# Reading a nanobody interface with a RimI-like enzyme

The target is the ribosomal protein S18 acetylase RimI-like enzyme from Micromonosporaceae.

Target sequence: MVTIRAERIEDADAIAGNHIAAWRVAYQGMIPDDVLDALDPAEWAQRRRAGFGAAARPAALVAVDDRDVPVGHVMTGSYRVDQDPERQESSIGEIWAIYCHPDQWGRGTGKALIEAGLAALPQSVVRLWVLADNLRARRFYERNGLHPDGTTALWTPRGSDVSLPEVRYAIVR

Starting nanobody, numbered sequentially along the chain: QLQLVESGGGLVQAGGSMRLSCAASRNSDFEFMGWHRQAPGKQRELVAKIFRGEISYADSVKGRFTISRDNTKNTVYLQMNSLKVEDTAVYYCAAANPTPPTYYWGQGTQVTVSS

Here is the predicted structure of the unmutated complex.
């Protein structure tokens, strides 16, 4: 059983660890192995602490276990036009990130997170981006009422020269 | 630890020029780099940005300020020409990636334009 609460600054190490663990499983065979192997949880945690409370940073909710240890998180905000952090369209919501530790997959944690993220957004239209080849995530979003809206893009992960197709999903509510 | 280090601020007369620099302390490939400023009693505002090669400016500085980036040095510059007293502010470098969402600020550098 997980509980959803607001992020605290002391959650940074657990969030970073869970996020990287999820990337390494989800993006194996998509993002190059050397890029995934180079991910550094201490660095990601420090970046998260440094940005905590900044006005431009999206709101974050965490899923915690019975010991109040984060096992997943969701970040929400205004829709970023072309994923530009300085071009936000406030009439449209976006799930900027949603991840939980792979050990939580299939246990309802992801559903709790996306429901909490959608509830935290006031907009009637909410969007997100997902890799076209990430079939598990795409099925998850579809079970939760989001569908492809016909827009695609390319994403080049930092540290690589590989372009990966992304599909935009939306829910109108 | 990743740090953004601004340099180049100081005192300048109106009509003068000044160049700000911001270097990332580690080899980082940021998709966004830009400059904000905060004048006394005002909110921090975006001045200039480069995002995935696309440059934009605040209306108040168009034609006077030029942002540029040297990717080999992980450095972004702000050339400020035809400075006005109202350009007086603390200038902050910013760097970000949209995935995962991250956003960094530098410590800021004071620019004071005297009449």
């Amino acid at each position: 059983m997980v509980t959803i609460r607001a992020e605290r600054i002391e959650d940074a190490d657990a969030i970073a660890g869970n996020h990287i663990a999820a990337w390494r499983v989800a993006y194996q065979g998509m993002i190059p192995d050397d890029v995934l192997d180079a991910l550094d949880p201490a660095e990601w945690a420090q970046r998260r602490r440094a940005g905590f409370g900044a006005a431009a940073r999206p709101a974050a909710l965490v899923a915690v276990d019975d010991r109040d240890v984060p096992v997943g998180h969701v970040m929400t905000g205004s829709y970023r036009v072309d994923q530009d952090p300085e071009r936000q369209e406030s009439s449209i919501g976006e799930i900027w990130a949603i991840y939980c530790h792979p050990d939580q997959w299939g246990r309802g944690t992801g559903k709790a997170l996306i429901e909490a993220g959608l509830a935290a957004l006031p907009q009637s239209v909410v969007r997100l981006w997902v890799l076209a080849d990430n079939l598990r995530a795409r099925r998850f979003y579809e079970r939760n009422g989001l569908h492809p809206d016909g827009t695609t893009a390319l994403w080049t992960p930092r540290g690589s020269d590989v372009s990966l197709p992304e599909v935009r999903y939306a829910i109108v509510r | 630890q990743l740090q953004l280090v601004e340099s180049g601020g100081g005192l300048v007369q109106a009509g003068g020029s000044m160049r700000l620099s911001c270097a990332a302390s580690r080899n980082s490939d940021f998709e966004f780099m830009g400059w904000h400023r905060q004048a006394p009693g005002k909110q921090r505002e975006l001045v200039a940005k480069i995002f995935r090669g696309e440059i934009s400016y605040a209306d108040s500085v168009k034609g006077r300020f030029t942002i540029s980036r040297d990717n080999t040095k992980n450095t972004v510059y702000l050339q400020m020409n035809s400075l006005k007293v109202e350009d007086t502010a603390v200038y902050y470098c910013a760097a970000a990636n949209p995935t995962p969402p991250t956003y960094y600020w530098g410590q800021g550098t004071q620019v004071t334009v005297s009449s």

Every structure here is computer-generated, and every effect on binding is predicted from those structures rather than measured.

## Aspartate in place of Thr102

The starting binder has no reliably modelled position on the target, so Thr102, in its CDR3 loop, has no assignable partners. Is aspartate here an upgrade?

Prediction: Yes, a large upgrade.

Asp102 forms salt bridges with the target's Arg47 and Arg158. A negative charge among these arginines probably anchors the loop. This design becomes the reference, the one to beat.

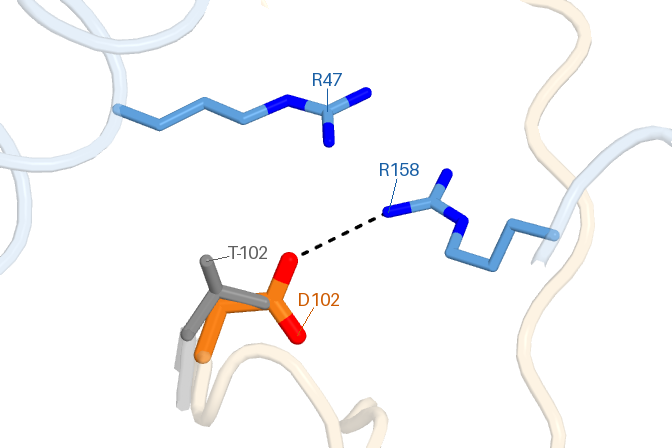
Aspartate in place of Thr102 beside target Arg47 and Arg158, with the old side chain gray, the new one orange and target residues blue. Throughout, dashed lines are the polar contacts of just the one model drawn; the text follows the consensus of the predictions, so the two can differ.

## Leucine in place of Glu31, tyrosine in place of Lys49

In CDR1, Glu31 grazes target Thr156. In CDR2, Lys49 forms a salt bridge with target Asp84, close to the like charge of Arg87. Following these edits, how does binding compare with the reference?

Prediction: It is far worse.

The binder no longer settles into a credible position. Losing the salt bridge is a plausible cause, though the leucine may contribute.

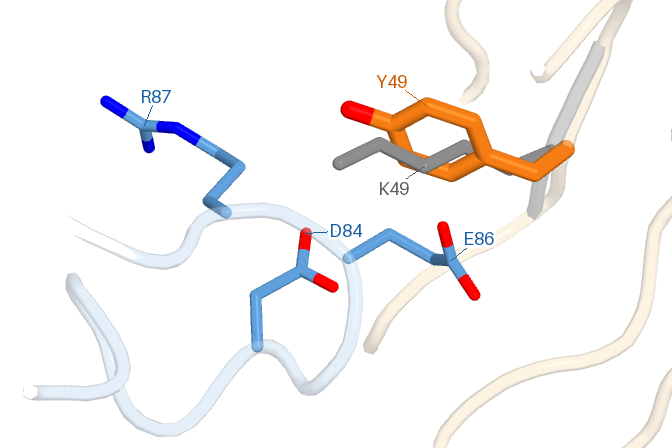
Tyrosine in place of Lys49, laid onto the earlier pose, with target Asp84, Glu86 and Arg87.

## Asparagine in place of Tyr103, tryptophan in place of Tyr104

In CDR3, Tyr103 rests against target Pro85 and Glu86, hydrogen-bonding to the latter, while Tyr104 leans on target Arg47. If we replace both, does binding go down?

Prediction: Yes, it drops.

Asn103 only brushes Pro85. Trp104 meets target Arg47 and Ala50, and binder His36 reaches Glu86, but these gains apparently cannot make up for the tyrosines.

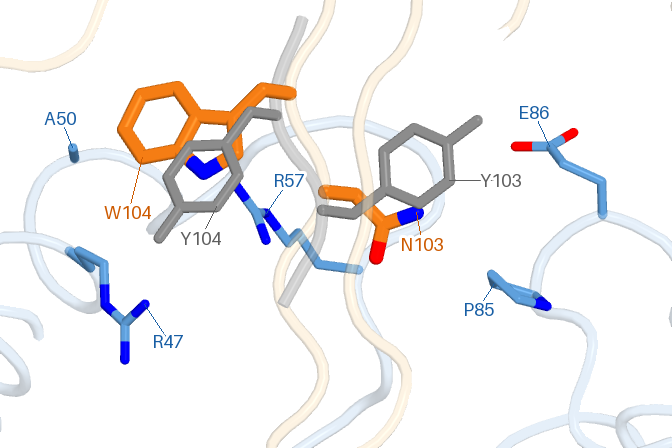
Asparagine and tryptophan in place of Tyr103 and Tyr104, with target Arg47, Ala50, Pro85 and Glu86.

## Glutamine in place of Asp29, lysine in place of Thr99

Asp29 in CDR1 hydrogen-bonds through its backbone to target Arg158, and Thr99 in CDR3 lies against target Trp155. Are these edits worth making?

Prediction: Probably, yes. A gain in binding is expected.

Lys99 keeps the Trp155 contact and adds a salt bridge to target Glu166. Gln29 only skims target Arg47 and Arg158, and binder Arg52 loses its hydrogen bond to target Gln83. The new charge pair may explain the gain, but neither edit is isolated. Both enter the reference.

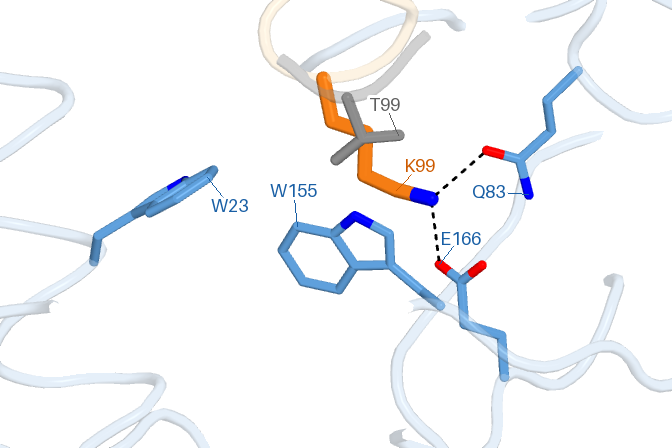
Lysine in place of Thr99, with target Trp23, Gln83, Trp155 and Glu166.

## Leucine in place of Phe32, lysine in place of Pro98

Phe32 in CDR1 contacts target Pro85 and Glu86. Pro98 in CDR3 touches target Gln83 and makes a backbone hydrogen bond to Arg80. Is this pair of edits an upgrade?

Prediction: Yes, an upgrade.

The binder shifts, trading several contacts elsewhere, and Leu32 retains only Pro85. Lys98 runs along target Gln83, Trp129 and Trp155 and pairs with Glu166. Lysine plausibly suits this patch, offering hydrocarbon to the rings and charge to the acid, although the credit cannot be divided. Both edits carry forward.

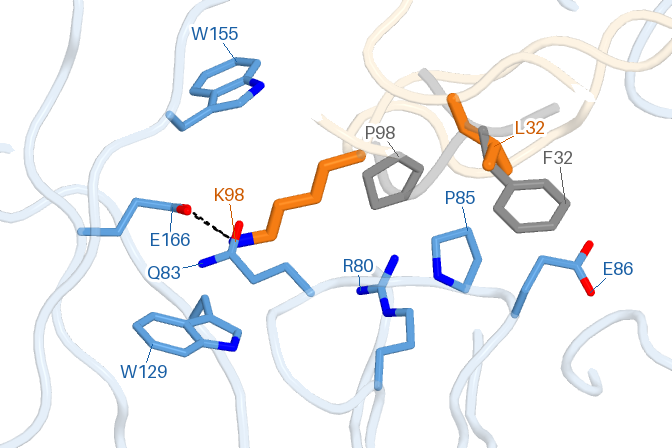
Leucine and lysine in place of Phe32 and Pro98, with target Gln83, Pro85, Trp129, Trp155 and Glu166.

## Phenylalanine in place of Tyr103

Binder Tyr103 still sits against target Pro85 and hydrogen-bonds to Glu86. With just its hydroxyl removed, how does the design compare?

Prediction: It binds worse than the reference.

Phe103 touches both residues but loses the hydrogen bond, suggesting that the ring alone does only part of the job.

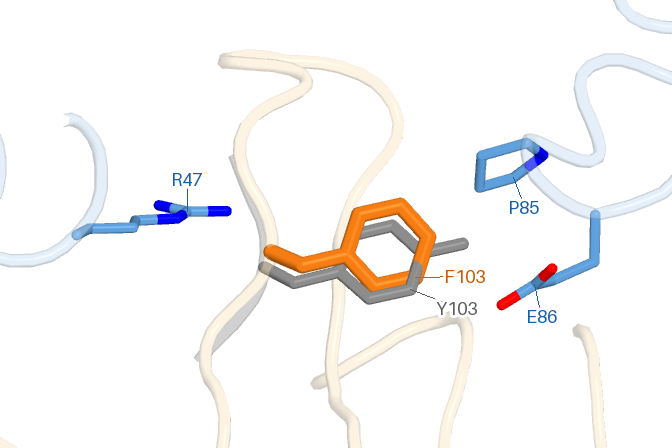
Phenylalanine in place of Tyr103, with target Arg47, Pro85 and Glu86.

## Glutamate in place of Arg52

In the current reference, Arg52 of CDR2 hydrogen-bonds to target Gln83. If we reverse its charge, does binding go down?

Prediction: Yes, it falls.

Glu52 finds no lasting partner, and binder Gln1 and Gln29 lose contacts. A shorter, negative side chain probably fits poorly near the target's acidic Asp82 and Asp84.

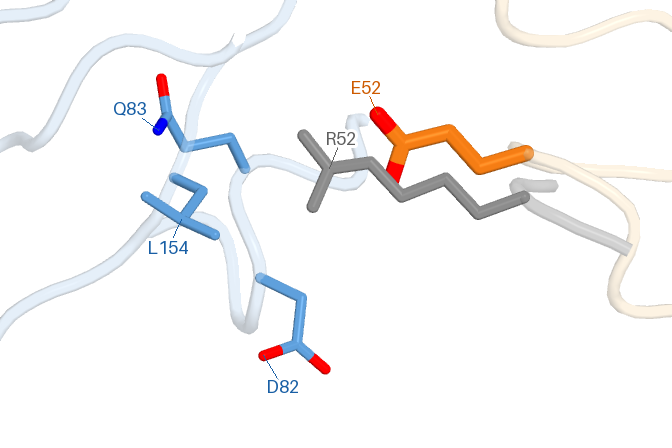
Glutamate in place of Arg52, with target Asp82, Gln83 and Leu154.

## Aspartate in place of Gln29, phenylalanine in place of Tyr103

Binder Gln29 now hydrogen-bonds to the target backbone at Gly159 and Ser160, while binder Tyr103 bonds to target Glu86. Is changing both worth it?

Prediction: Probably not; binding is expected to fall sharply.

Asp29 gains a salt bridge to target Arg158. Phe103 adds target Ala56 but lacks the hydrogen bond. The loss exceeds that from phenylalanine alone, perhaps because the binder moves and its Phe30 and Leu32 lose their packing.

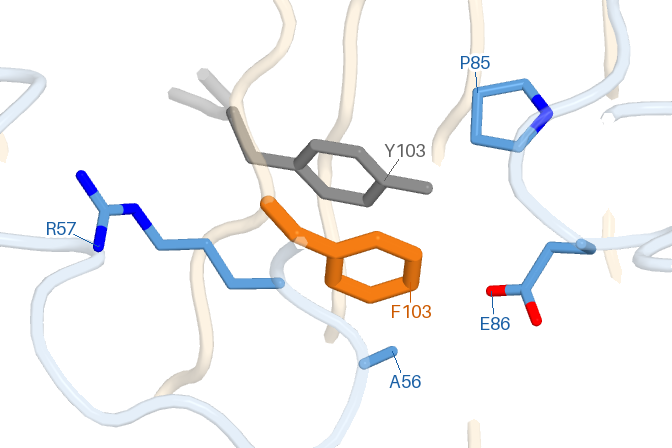
Phenylalanine in place of Tyr103, with target Ala56, Arg57, Pro85 and Glu86.

## Tyrosine in place of Lys99, phenylalanine in place of Tyr103

Binder Lys99 lies against target Trp23 and Trp155 and pairs with Glu166; binder Tyr103 bonds to target Glu86. Are these edits an upgrade?

Prediction: No, a steep downgrade.

The binder's Tyr99 keeps both tryptophan contacts but offers Glu166 only a hydrogen bond, and Phe103 again loses its bond to Glu86. Since phenylalanine alone costs less, the charge at position 99 probably matters.

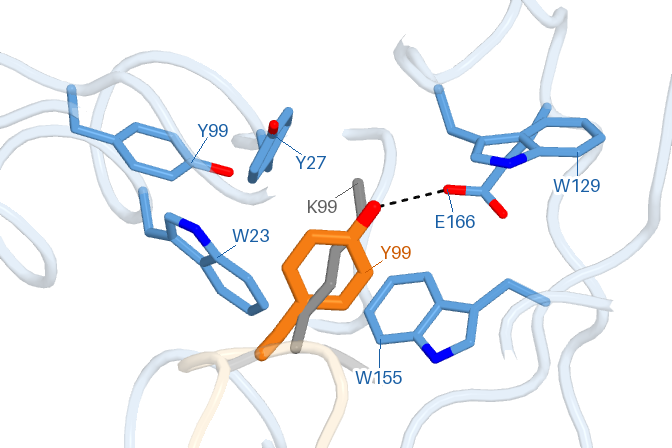
Tyrosine in place of binder Lys99, with target Trp23, Trp129, Trp155 and Glu166.

## Aspartate in place of Pro100, glutamate in place of Tyr104

In CDR3, Pro100 rests on target Trp44, its backbone bonding to Arg47. Binder Tyr104 now packs against and hydrogen-bonds to target Glu43, Arg47 and Arg158. With acids at both positions, how does the design compare?

Prediction: It binds far worse than the reference.

Asp100 makes only glancing contacts, and Glu104 keeps just Arg47, through a salt bridge. Binder Arg26 also pairs with Glu43, yet charge pairing seems a poor substitute for the fit of the rings.

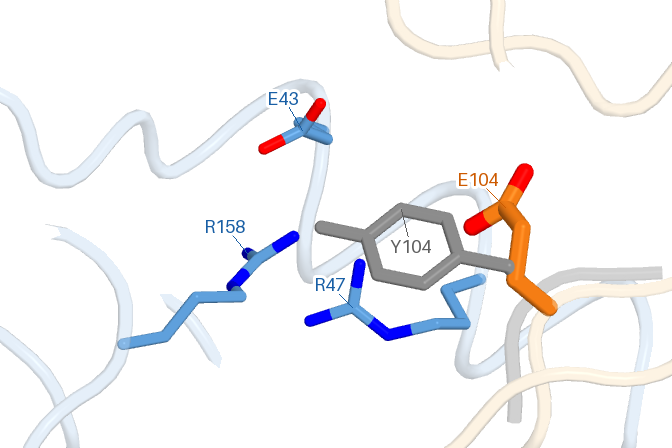
Glutamate in place of Tyr104, with target Glu43, Arg47 and Arg158.

## Asparagine in place of Phe51, arginine in place of Tyr104

Phe51 in CDR2 covers target Gln83 and Asp84, while binder Tyr104 links target Glu43, Arg47 and Arg158. If we introduce both edits, does binding go down?

Prediction: Yes, it drops a long way.

The pose changes and Asn51 has no stable contact. Arg104 bonds to the backbone of Arg47 and touches target Ala50. Lost aromatic packing at either position could be responsible.

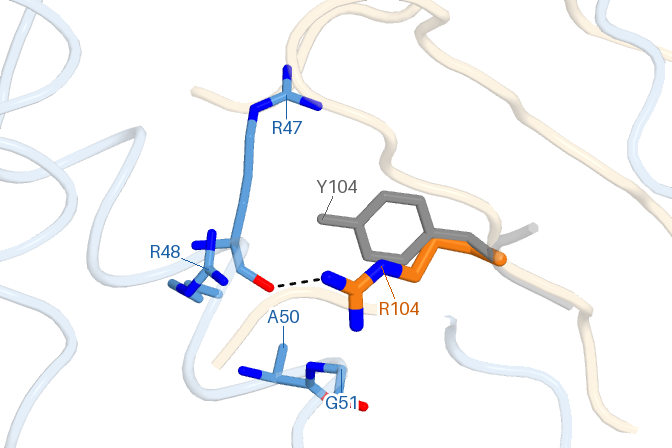
Arginine in place of Tyr104, with the old binder laid onto the new pose beside target Arg47, Arg48 and Ala50.

## Lysine in place of Asp102, phenylalanine in place of Tyr104

Binder Asp102 now forms salt bridges with target Arg48 and Arg57 and a backbone bond to Arg47. Binder Tyr104 hydrogen-bonds to target Glu43, Arg47 and Arg158. Are these edits worth it?

Prediction: Probably not; a large fall in binding is expected.

No dependable pose emerges. Lysine likely repels the arginines, and phenylalanine lacks the bonding hydroxyl, but their effects cannot be separated.

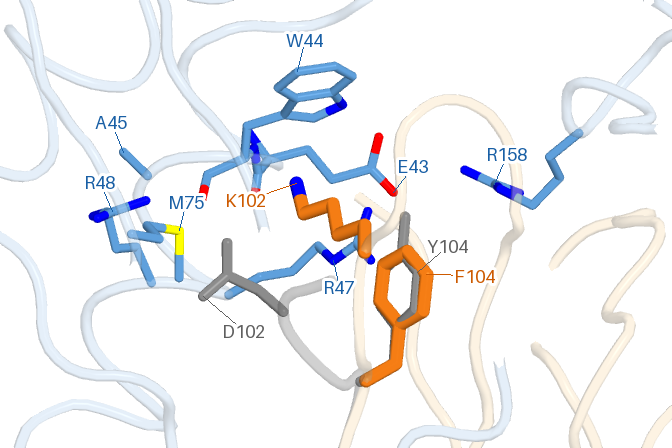
Lysine and phenylalanine in place of Asp102 and Tyr104, laid onto the earlier pose, with target Glu43, Arg47, Arg48 and Arg158.

## Alanine in place of Pro100

Binder Pro100 contacts target Trp44 and, through its backbone, Arg47. Is alanine an upgrade?

Prediction: No, a major downgrade.

This edit alone leaves the binder without a convincing placement. Proline probably both fits against Trp44 and holds CDR3 in shape.

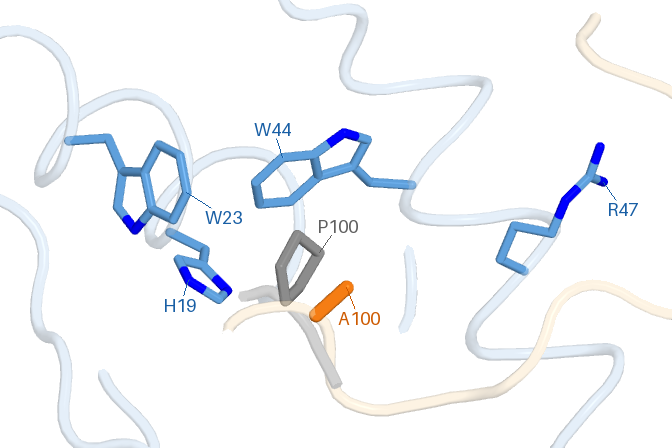
Alanine in place of Pro100, with target His19, Trp23, Trp44 and Arg47.

## Threonine in place of Lys98, phenylalanine in place of Tyr103

Binder Lys98 spans target Gln83, Trp129 and Trp155 and pairs with Glu166; binder Tyr103 holds target Pro85 and Glu86. After both edits, how does binding compare?

Prediction: It is worse than the reference.

The binder shifts. Thr98 keeps Gln83 and gains a backbone bond to target Arg80, but gives up the tryptophans and the salt bridge. Phe103 touches target Ala56 and Glu86. Phenylalanine alone also does worse, so the share belonging to position 98 is uncertain.

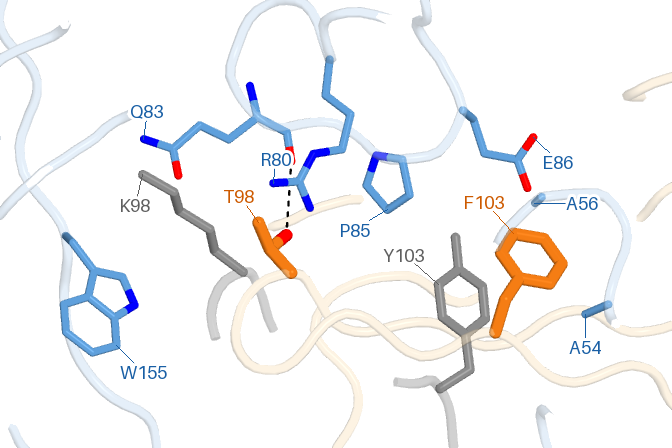
Threonine and phenylalanine in place of Lys98 and Tyr103, with target Ala56, Arg80, Gln83, Glu86 and Trp155.

## Aspartate in place of Gln29

Binder Gln29 bonds to the backbone of target Gly159 and Ser160. If we introduce aspartate by itself, does binding go down?

Prediction: No, it holds about steady.

Asp29 keeps the Gly159 bond and leans on target Arg158, apparently an even trade, so the reference stands. Its earlier cost alongside Phe103 therefore seems to depend on the combination.

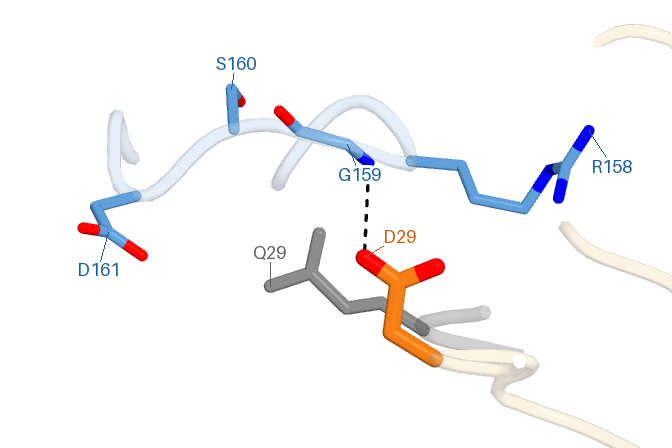
Aspartate in place of Gln29, with target Arg158, Gly159, Ser160 and Asp161.

## Glutamine in place of Pro100, valine in place of Pro101

Binder Pro100 meets target Trp44 and Arg47, while its neighbor Pro101 nestles against target Met75 and Trp96. Is replacing both worth it?

Prediction: Probably not; binding is expected to weaken greatly.

Val101 preserves its predecessor's contacts and adds target Pro58. Gln100 touches Arg47 but loses the backbone bond and Trp44. Given the alanine result, position 100 is the likelier culprit.

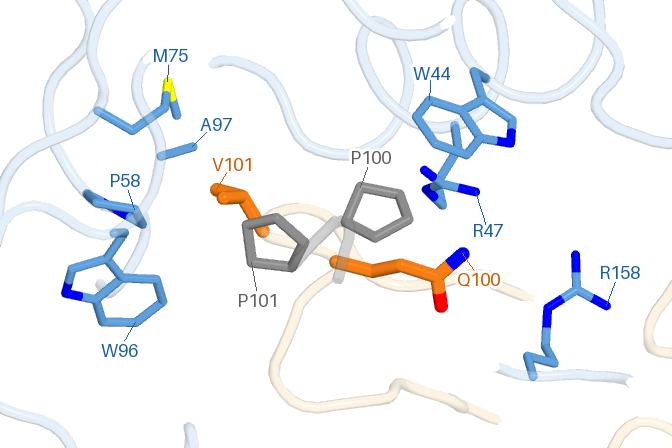
Glutamine and valine in place of Pro100 and Pro101, with target Trp44, Arg47, Pro58, Met75 and Trp96.

## Histidine in place of Lys49

Binder Lys49 pairs with target Asp84 and lies against Glu86. Is histidine an upgrade?

Prediction: No, a severe downgrade.

The binder cannot be placed reliably. Histidine is shorter and mostly uncharged, so it probably cannot sustain the salt bridge, which also fits the earlier design with tyrosine here.

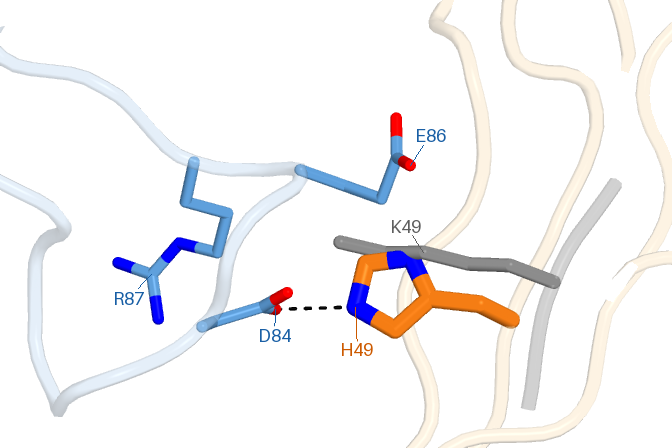
Histidine in place of Lys49, with target Asp84, Glu86 and Arg87.

## What this target wants from a binder

The best design carries Gln29, Leu32, Lys98, Lys99 and Asp102. Its interface is modelled with confidence, and it is predicted to bind far better than the start.

Final sequence: QLQLVESGGGLVQAGGSMRLSCAASRNSQFELMGWHRQAPGKQRELVAKIFRGEISYADSVKGRFTISRDNTKNTVYLQMNSLKVEDTAVYYCAAANKKPPDYYWGQGTQVTVSS

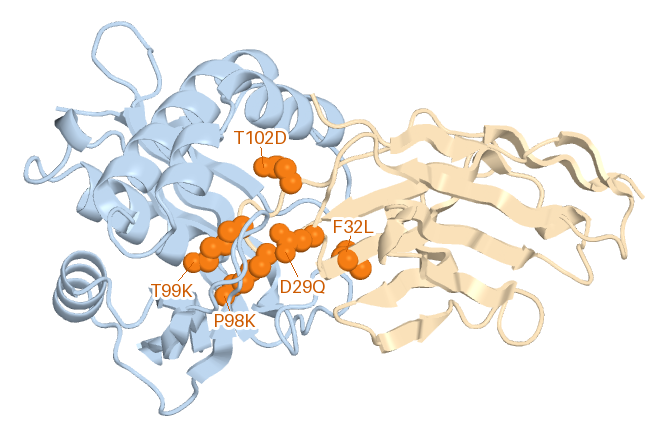
The final complex, with the target pale blue, the binder pale orange and side chains that differ from the start as orange spheres.

The predictions favor an interface carried mainly by CDR3. They favor an acid at binder position 102, facing the target's arginines, and proline at 100, against target Trp44. Lysines at 98 and 99 appear to suit the target's tryptophans and Glu166, though neither is tested alone. Tyrosine is preferred at 103, where its hydroxyl reaches target Glu86, and probably at 104, where all the evidence comes from paired edits.

In CDR2, the predictions favor positive Lys49 and Arg52, and probably aromatic Phe51, against the target's acidic loop around Asp84. Position 29 in CDR1 accepts glutamine or aspartate when the rest is unchanged.

They argue against removing or reversing the matched charges, replacing Pro100, or dropping the hydroxyl of Tyr103. They also caution against accepting a new salt bridge at the price of existing packing and hydrogen bonds.